Designing a minibinder for an MnmC-like methyltransferase domain-containing protein

The surface the binder covers is built mostly from beta strands and their neighbouring loops, with a little helix alongside. It belongs to an MnmC-like methyltransferase domain-containing protein from an unclassified Mesorhizobium, and the sequence shown may be a single domain of that protein.

Target: MHLSIEPLNGVKGLPLGSSKATVRSFFSGELKVFRRSPTSVPADHWPDLGVFAYYKADGALEALEFTSPAILELGGASLFPISMEVALRFLRQTDPHVKVEIDSAISNALGISIWTAIGKEADSQVETLLLFGAGYYG

Starting minibinder, 65 residues: KTYKIDFMKRLRGKKENSKEMEKFISMLRIINGSYVSEEYFDEIMEEAEKFGLKDSIKIIDEEED

Predicted starting complex, target first:
């Protein structure tokens, strides 16, 4: 599925803060539900799209997480699928305060984080991209 | 009934993982430690069998719905 990222605001046609019903109408196909903990708000997963949706206690969409086969663009440039190296270069050029770890990077200015299981090898691919709203990390 | 799943990440050094297997493993990494329905768990285990991963996934807690 092709999606256009609107940093801090969601994807084109589906803003953060949307109701669970709106989110479930926007995405199609098989839907799986899971919880991260016994007390967490249930999250949604569309395996065929490579989309996870996470909600606040009031049911408002607070974050989207993407895997293969999702296809993401930002400002006309491809952002997923992408290598960790290219993604990090983009994040650093756009956000001078990006927080970089061995296997991840977080840009609070953009509301984007990236992750890979195999660390920062030069040709490592981004395995997941999380799109979140302002204040998600504090 | 819901199940808390545990996925053992002991796949370092496996050079011959197919792209479909790697996609499944990535999904397991995201939902690791999460609670899934019995139906969803059965589907996960069915997929895991195709890749020889059934022994890498365990139920570590149960919750009545």
């Amino acid at each position: 599925m092709h999606l256009s990222i609107e940093p801090l605001n969601g994807v084109k046609g589906l803003p953060l803060g949307s109701s669970k019903a709106t989110v479930r109408s926007f995405f199609s196909g098989e839907l799986k539900v899971f919880r991260r903990s016994p007390t967490s708000v249930p999250a949604d997963h569309w395996p065929d799209l490579g989309v996870f949706a996470y909600y606040k206690a009031d049911g408002a969409l607070e974050a989207l997480e993407f895997t293969s086969p999702a296809i993401l663009e930002l400002g006309g440039a491809s952002l997923f699928p992408i290598s960790m190296e290219v993604a990090l270069r983009f994040l650093r050029q756009t956000d001078p305060h990006v927080k970089v770890e061995i296997d991840s990077a977080i840009s609070n200015a953009l509301g984007i984080s990236i992750w890979t299981a195999i660390g920062k090898e030069a040709d490592s691919q981004v395995e997941t991209l999380l799109l979140f709203g302002a204040g998600y990390y504090g | 009934k819901t199940y808390k799943i545990d996925f053992m990440k002991r796949l370092r050094g496996k050079k011959e993982n197919s792209k479909e297997m790697e996609k499944f493993i990535s999904m397991l990494r995201i939902i690791n430690g999460s609670y899934v329905s019995e139906e969803y768990f059965d589907e996960i285990m069915e997929e895991a069998e195709k890749f020889g991963l059934k022994d890498s996934i365990k139920i570590i807690d149960e919750e009545e719905d």

All structures and binding effects here are computed, and however reasonable they look, none has been measured. Each candidate makes one change to the binder and is compared with the baseline, the best design so far.

Q: What does R29Y do in the binder's first helix?

A: Predicted affinity is lower, and the starting design remains the baseline. Binder Arg29 lies against target Trp115 and Ala117 and forms a salt bridge with target Glu127. Tyrosine cannot supply that positive charge, a likely reason for the drop, although this candidate cannot be placed reliably on the target.

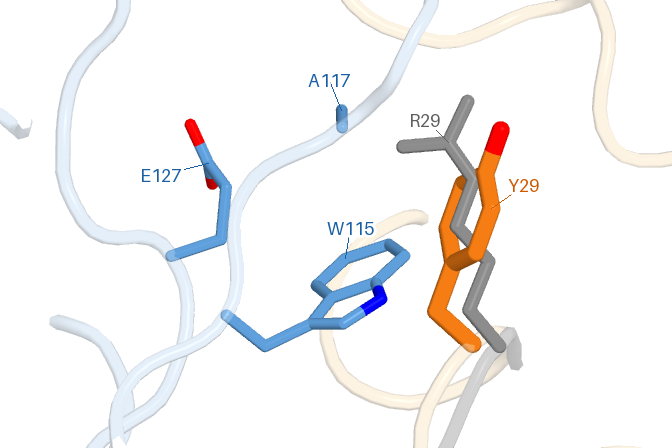
R29Y with target Trp115, Ala117 and Glu127; in all close-ups the old side chain is gray, the new one orange and the target's residues blue. The close-ups each come from a single predicted structure, whose polar contacts are dashed; the text counts only contacts that most of the models share.

Q: How does E43K, in the second helix, compare?

A: It lowers predicted affinity and is set aside. Binder Glu43 sits near the like-charged target Glu30 but also pairs with target Lys32. The lysine's contacts are uncertain, but reversing the charge may relieve one repulsion only to turn the salt bridge into another.

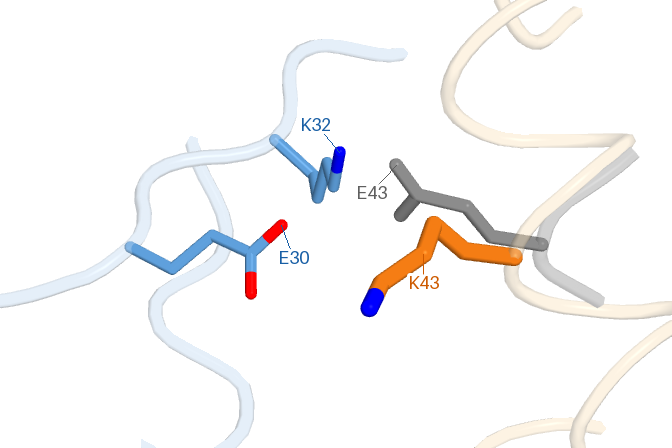
E43K with target Glu30 and Lys32.

Q: What follows from E63L in the third strand?

A: Predicted affinity is higher, so this becomes the baseline. Binder Glu63 forms a salt bridge with target Arg35, whereas leucine rests against target Pro38. A salt bridge exposed to water often contributes little, and nonpolar contact with the proline ring may be worth more here.

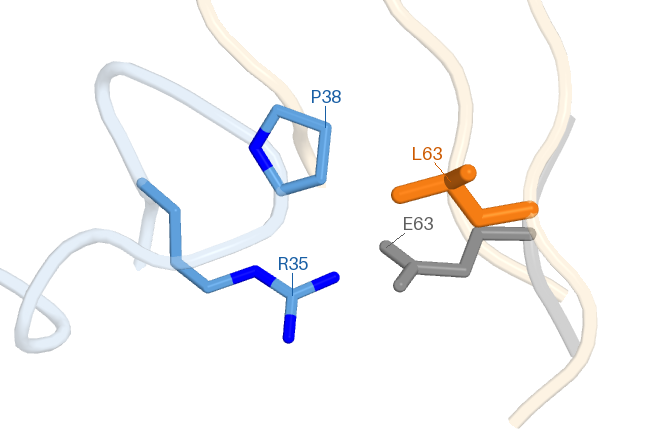
E63L with target Arg35 and Pro38.

Q: What is the effect of I30Q in the first helix?

A: Predicted affinity is much lower, and isoleucine stays. Binder Ile30 nestles against target Phe52 and Thr128, while its backbone hydrogen-bonds to target Arg36. No dependable binding arrangement emerges with glutamine, whose polar amide is probably a poor match for this partly nonpolar site.

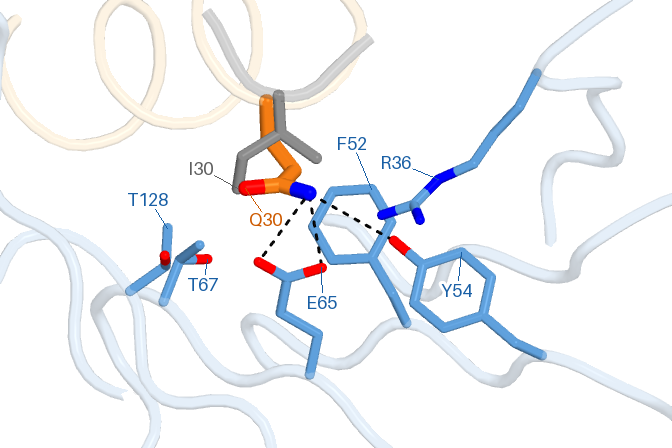
I30Q with target Arg36, Phe52, Tyr54, Glu65, Thr67 and Thr128.

Q: How does R29L fare?

A: The candidate is dropped, with far lower predicted affinity and no trustworthy position on the target. Leucine could in principle cover target Trp115 and Ala117, but like tyrosine it cannot replace arginine's salt bridge to target Glu127. Nonpolar surface alone seems insufficient.

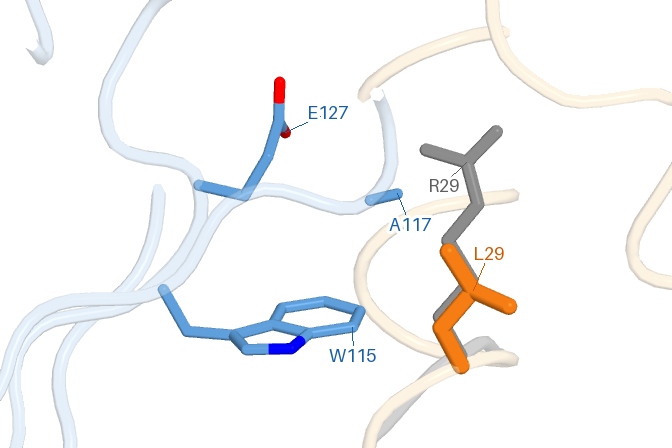
R29L with target Trp115, Ala117 and Glu127.

Q: What does Y40W do in the second helix?

A: It gives higher predicted affinity and joins E63L in the baseline. Binder Tyr40 leans on target Lys32 and hydrogen-bonds to target His45. Tryptophan gives up that bond but spreads across target Lys32, Val33, Phe34 and His45. The broader ring plausibly covers enough extra surface to repay the loss.

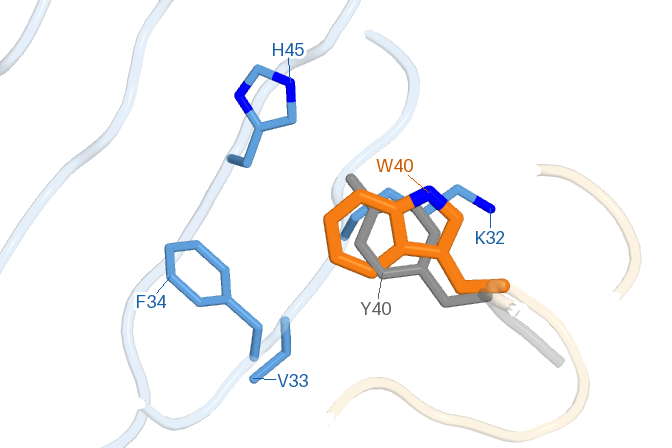
Y40W with target Lys32, Val33, Phe34 and His45.

Q: How does Y35V, in the second strand, turn out?

A: Predicted affinity is much lower, so the baseline stands. Binder Tyr35 makes a backbone-to-backbone hydrogen bond with target Arg35 and lies over target Ser37 and Pro38. Valine suits strands and could keep the backbone bond, so the missing ring is the likelier cause, though the candidate's placement is too uncertain to confirm it.

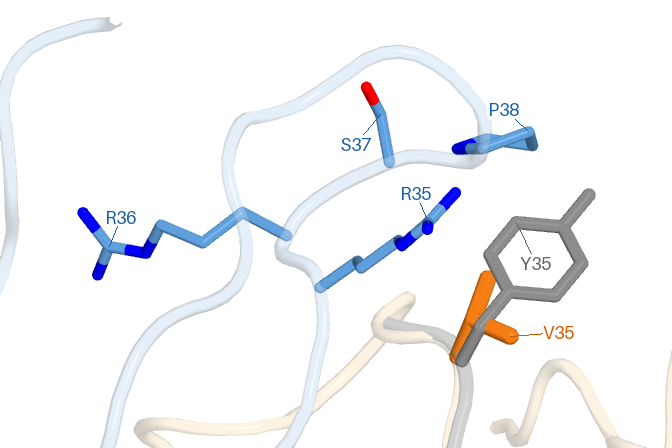
Y35V with target Arg35, Arg36, Ser37 and Pro38.

Q: What happens with M27Q in the first helix?

A: Far lower predicted affinity rules it out. Binder Met27 rests against target His45, and the glutamine version settles into no reliable arrangement. Since the two side chains are similar in length, the site seems to prefer methionine's nonpolar character.

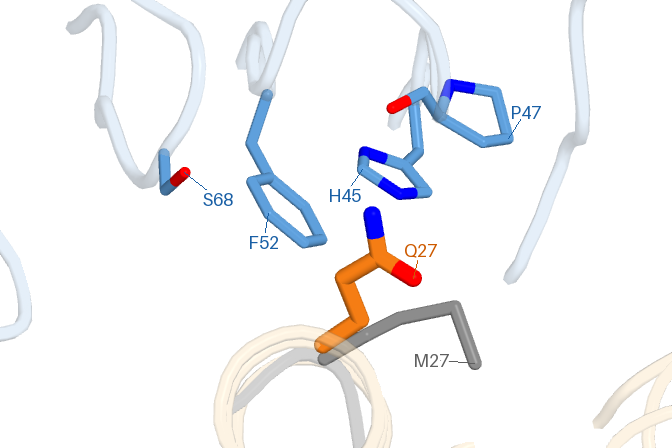
M27Q laid onto the baseline's pose, with target His45, Pro47, Phe52 and Ser68.

Q: What about E22Y, in the same helix?

A: Predicted affinity is higher, and the change is carried forward with E63L + Y40W. Binder Glu22 has no consistent partner, while tyrosine meets target Ser68. Binder Lys23 now also touches target Ser68, and binder Ser26 reaches target Thr67. The gain could come from closer seating of the helix or from removing a negative charge near target Glu127.

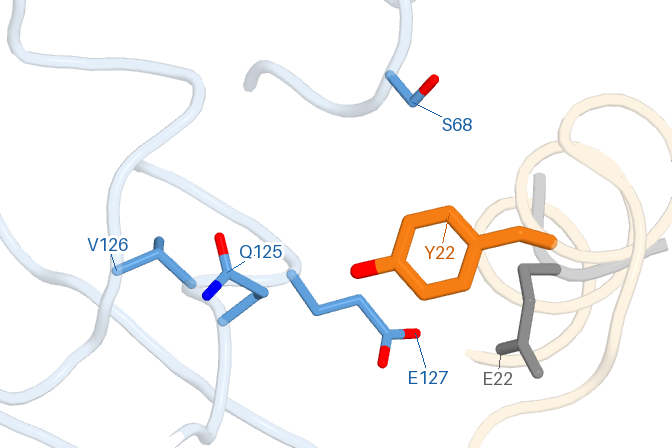
E22Y with target Ser68, Gln125, Val126 and Glu127.

Q: How does W40D compare with the baseline?

A: Its predicted affinity is much lower, and tryptophan is retained. Aspartate stays against target Lys32 and forms a salt bridge with it, but leaves target Val33, Phe34 and His45. The first helix shifts too: binder Tyr22 and Lys23 trade target Ser68 for target Glu127 and the Pro47 backbone, respectively, and binder Ser26 loses target Thr67. A charge pair apparently cannot replace broad aromatic coverage.

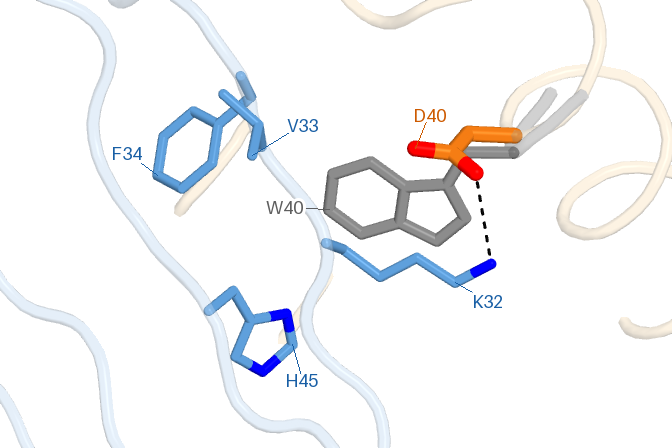
W40D with target Lys32, Val33, Phe34 and His45.

Q: What does R29P do?

A: Predicted affinity ends up far lower, so arginine stays. Proline keeps contact with target Trp115 but loses target Ala117 and the salt bridge to Glu127. Binder Ser26 also lets go of target Glu127, and binder Lys23 of target Ser68. A new contact between binder Arg12 and target Trp115 does not make up the difference. Besides lacking the charge, proline probably distorts the helix.

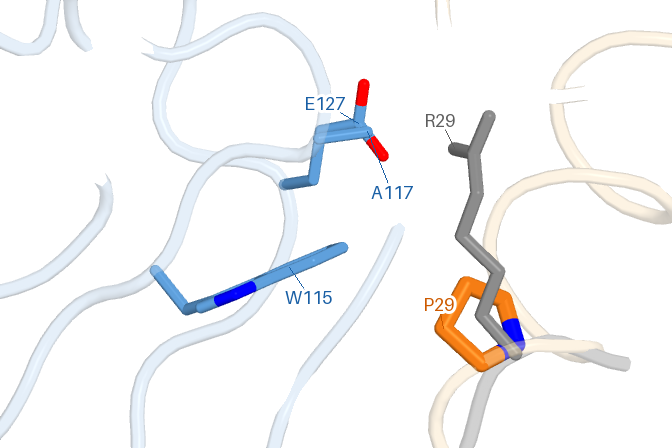
R29P with target Trp115, Ala117 and Glu127.

Q: What is the result of M27W?

A: The baseline holds, as predicted affinity is much lower. Tryptophan keeps methionine's contact with target His45 and adds target Phe52, which binder Ile31 now touches as well. However, binder Ser26 loses its hydrogen bond to target Glu127, and binder Trp40 loses target Val33. The bulky ring may push its neighbours out of place, so this site seems to need a side chain that is slim as well as nonpolar.

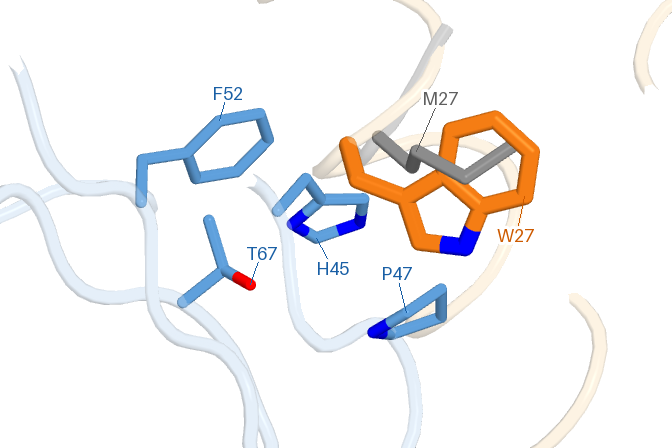
M27W with target His45, Pro47, Phe52 and Thr67.

Q: How does Y22S fare?

A: Predicted affinity is about the same, and the baseline keeps tyrosine. Serine does not maintain the contact with target Ser68, and binder Ser26 slips away from target Thr67. Those contacts therefore seem to matter little, and the earlier gain from E22Y may owe more to removing glutamate than to adding a ring.

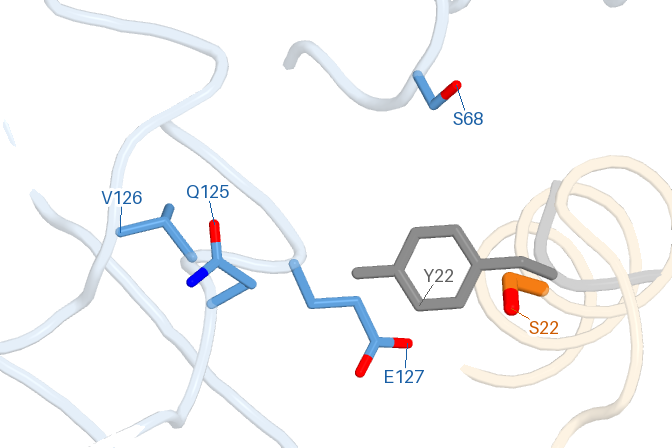
Y22S with target Ser68, Gln125, Val126 and Glu127.

Q: What does K14R do in a binder loop?

A: Predicted affinity is lower, so it is not adopted. Binder Lys14 has no lasting contact with the target, and arginine only grazes target Ile118. Elsewhere, binder Trp40 loses target Val33. These small differences do not clearly explain the drop.

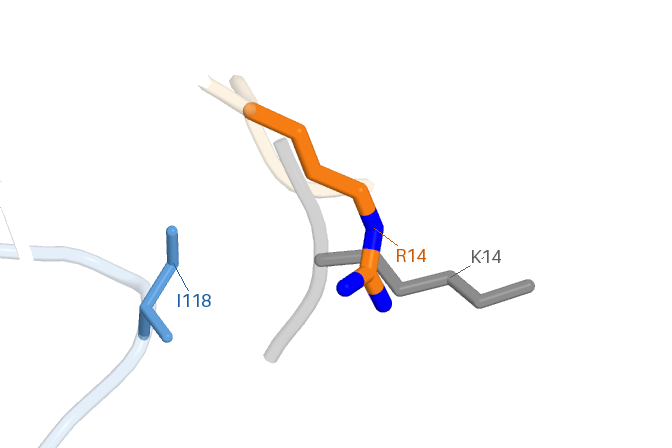
K14R with target Ile118, the baseline binder laid onto the candidate's pose.

Q: How does S34W, in the second strand, compare?

A: It has far lower predicted affinity and is discarded. Binder Ser34 fits against target Phe34 and hydrogen-bonds to target Arg36. Tryptophan lacks the hydroxyl and is probably too large for the space, though no reliable arrangement is available to show a clash.

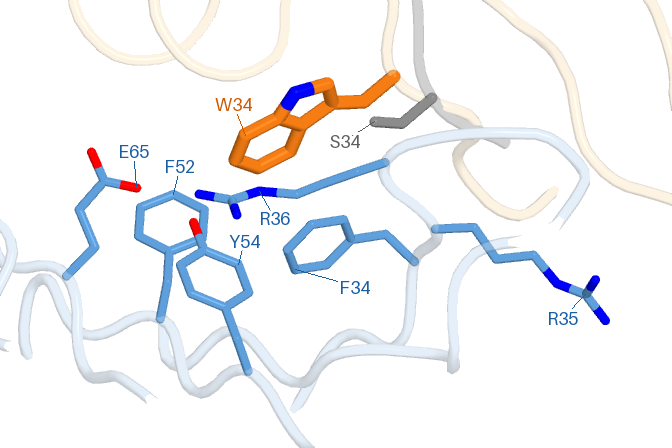
S34W with target Phe34, Arg35, Arg36, Phe52, Tyr54 and Glu65.

Q: What follows from I30L?

A: Predicted affinity is lower, and the baseline is unchanged. Leucine keeps isoleucine's contacts with target Phe52, Glu65 and Thr128 and adds Thr67. Binder Ile31 also gains target Phe52, and binder Lys14 forms a salt bridge with target Asp123. Yet target Arg36 loses its hydrogen bonds to binder Ser34 and to the backbone at position 30. Isoleucine's branching may seat the binder so that these bonds can form.

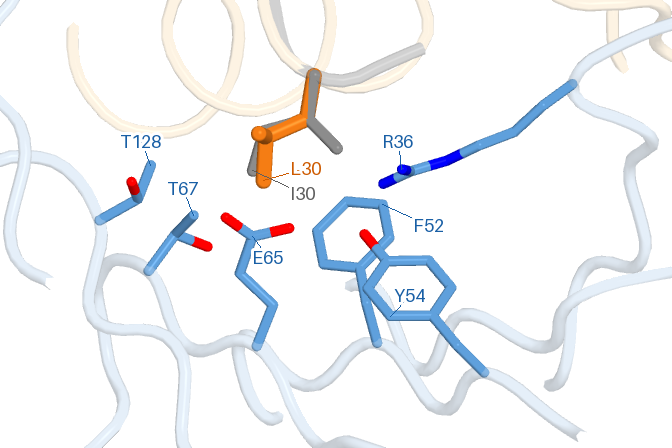
I30L with target Arg36, Phe52, Tyr54, Glu65, Thr67 and Thr128.

Q: What is the effect of K23I in the first helix?

A: Predicted affinity is much lower, so lysine remains. Binder Lys23 touches target Ser68, and the isoleucine version cannot be positioned with any certainty. That modest contact hardly explains so large a drop. A lost attraction to nearby target Asp48 is possible, but speculative.

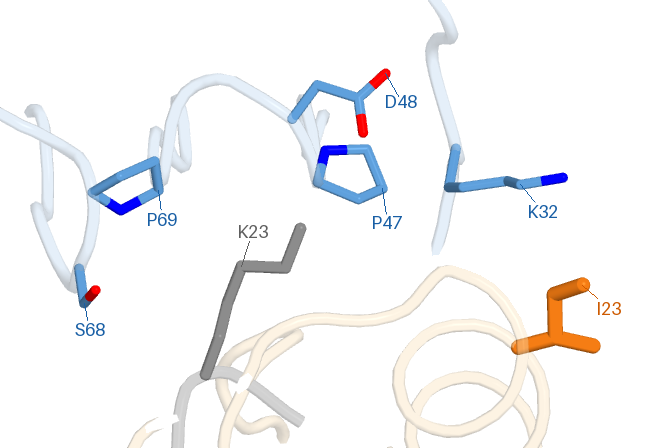
K23I laid onto the baseline's pose, with target Lys32, Pro47, Asp48, Ser68 and Pro69.

Q: How does I30W turn out?

A: With far lower predicted affinity, it is not kept. Its placement is unreliable, but tryptophan probably overfills the space isoleucine occupies among target Phe52, Glu65 and Thr128. Taken with glutamine and leucine, this suggests a site sensitive to size, polarity and shape.

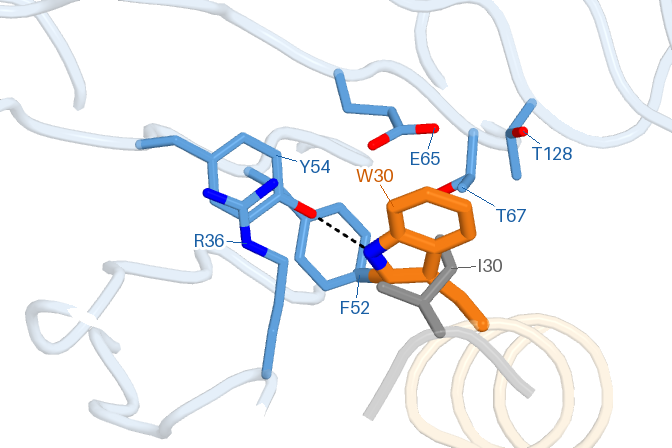
I30W with target Arg36, Phe52, Tyr54, Glu65, Thr67 and Thr128.

The best design overall carries E22Y + Y40W + E63L. Its predicted affinity is far higher than that of the starting design, and its interface is modelled with confidence.

Final design: KTYKIDFMKRLRGKKENSKEMYKFISMLRIINGSYVSEEWFDEIMEEAEKFGLKDSIKIIDELED

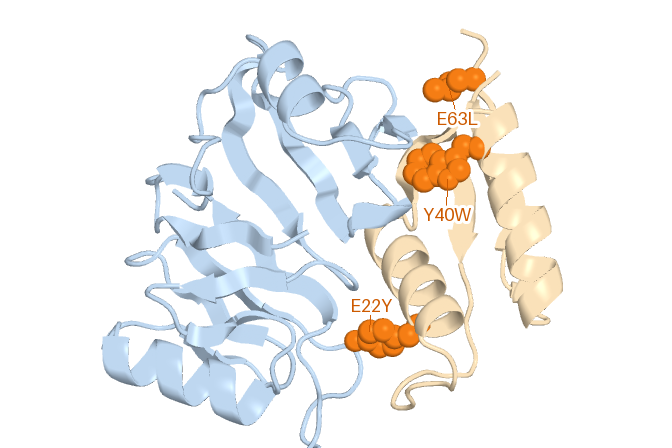
The final complex, with the target pale blue, the binder pale orange and the side chains that differ from the start as orange spheres.

For this target, the predictions favor a closely fitted first helix. Binder position 29 does best with arginine, spanning target Trp115 and Ala117 and pairing with Glu127. Position 30 prefers isoleucine against target Phe52 and Thr128, and position 27 a slim, nonpolar methionine against target His45. Lysine is favored over isoleucine at 23 for unclear reasons, while position 22 accepts tyrosine or serine and appears better without glutamate.

Beyond that helix, the predictions favor a small serine at binder position 34, bonded to target Arg36, and tyrosine at 35 over target Ser37 and Pro38. Position 40 benefits from a broad tryptophan across target Lys32, Val33, Phe34 and His45. Glutamate at 43 pairs with target Lys32, and leucine at 63 gives nonpolar contact with target Pro38.

They argue against extra bulk at binder positions 27, 30 and 34, polar replacements at 27 and 30, and small side chains in place of the rings at 35 and 40. They also disfavor removing the charge at 29, reversing it at 43 or putting arginine at 14. Added contacts do not raise predicted affinity in the candidates that give up the hydrogen bonds to target Arg36 or Glu127.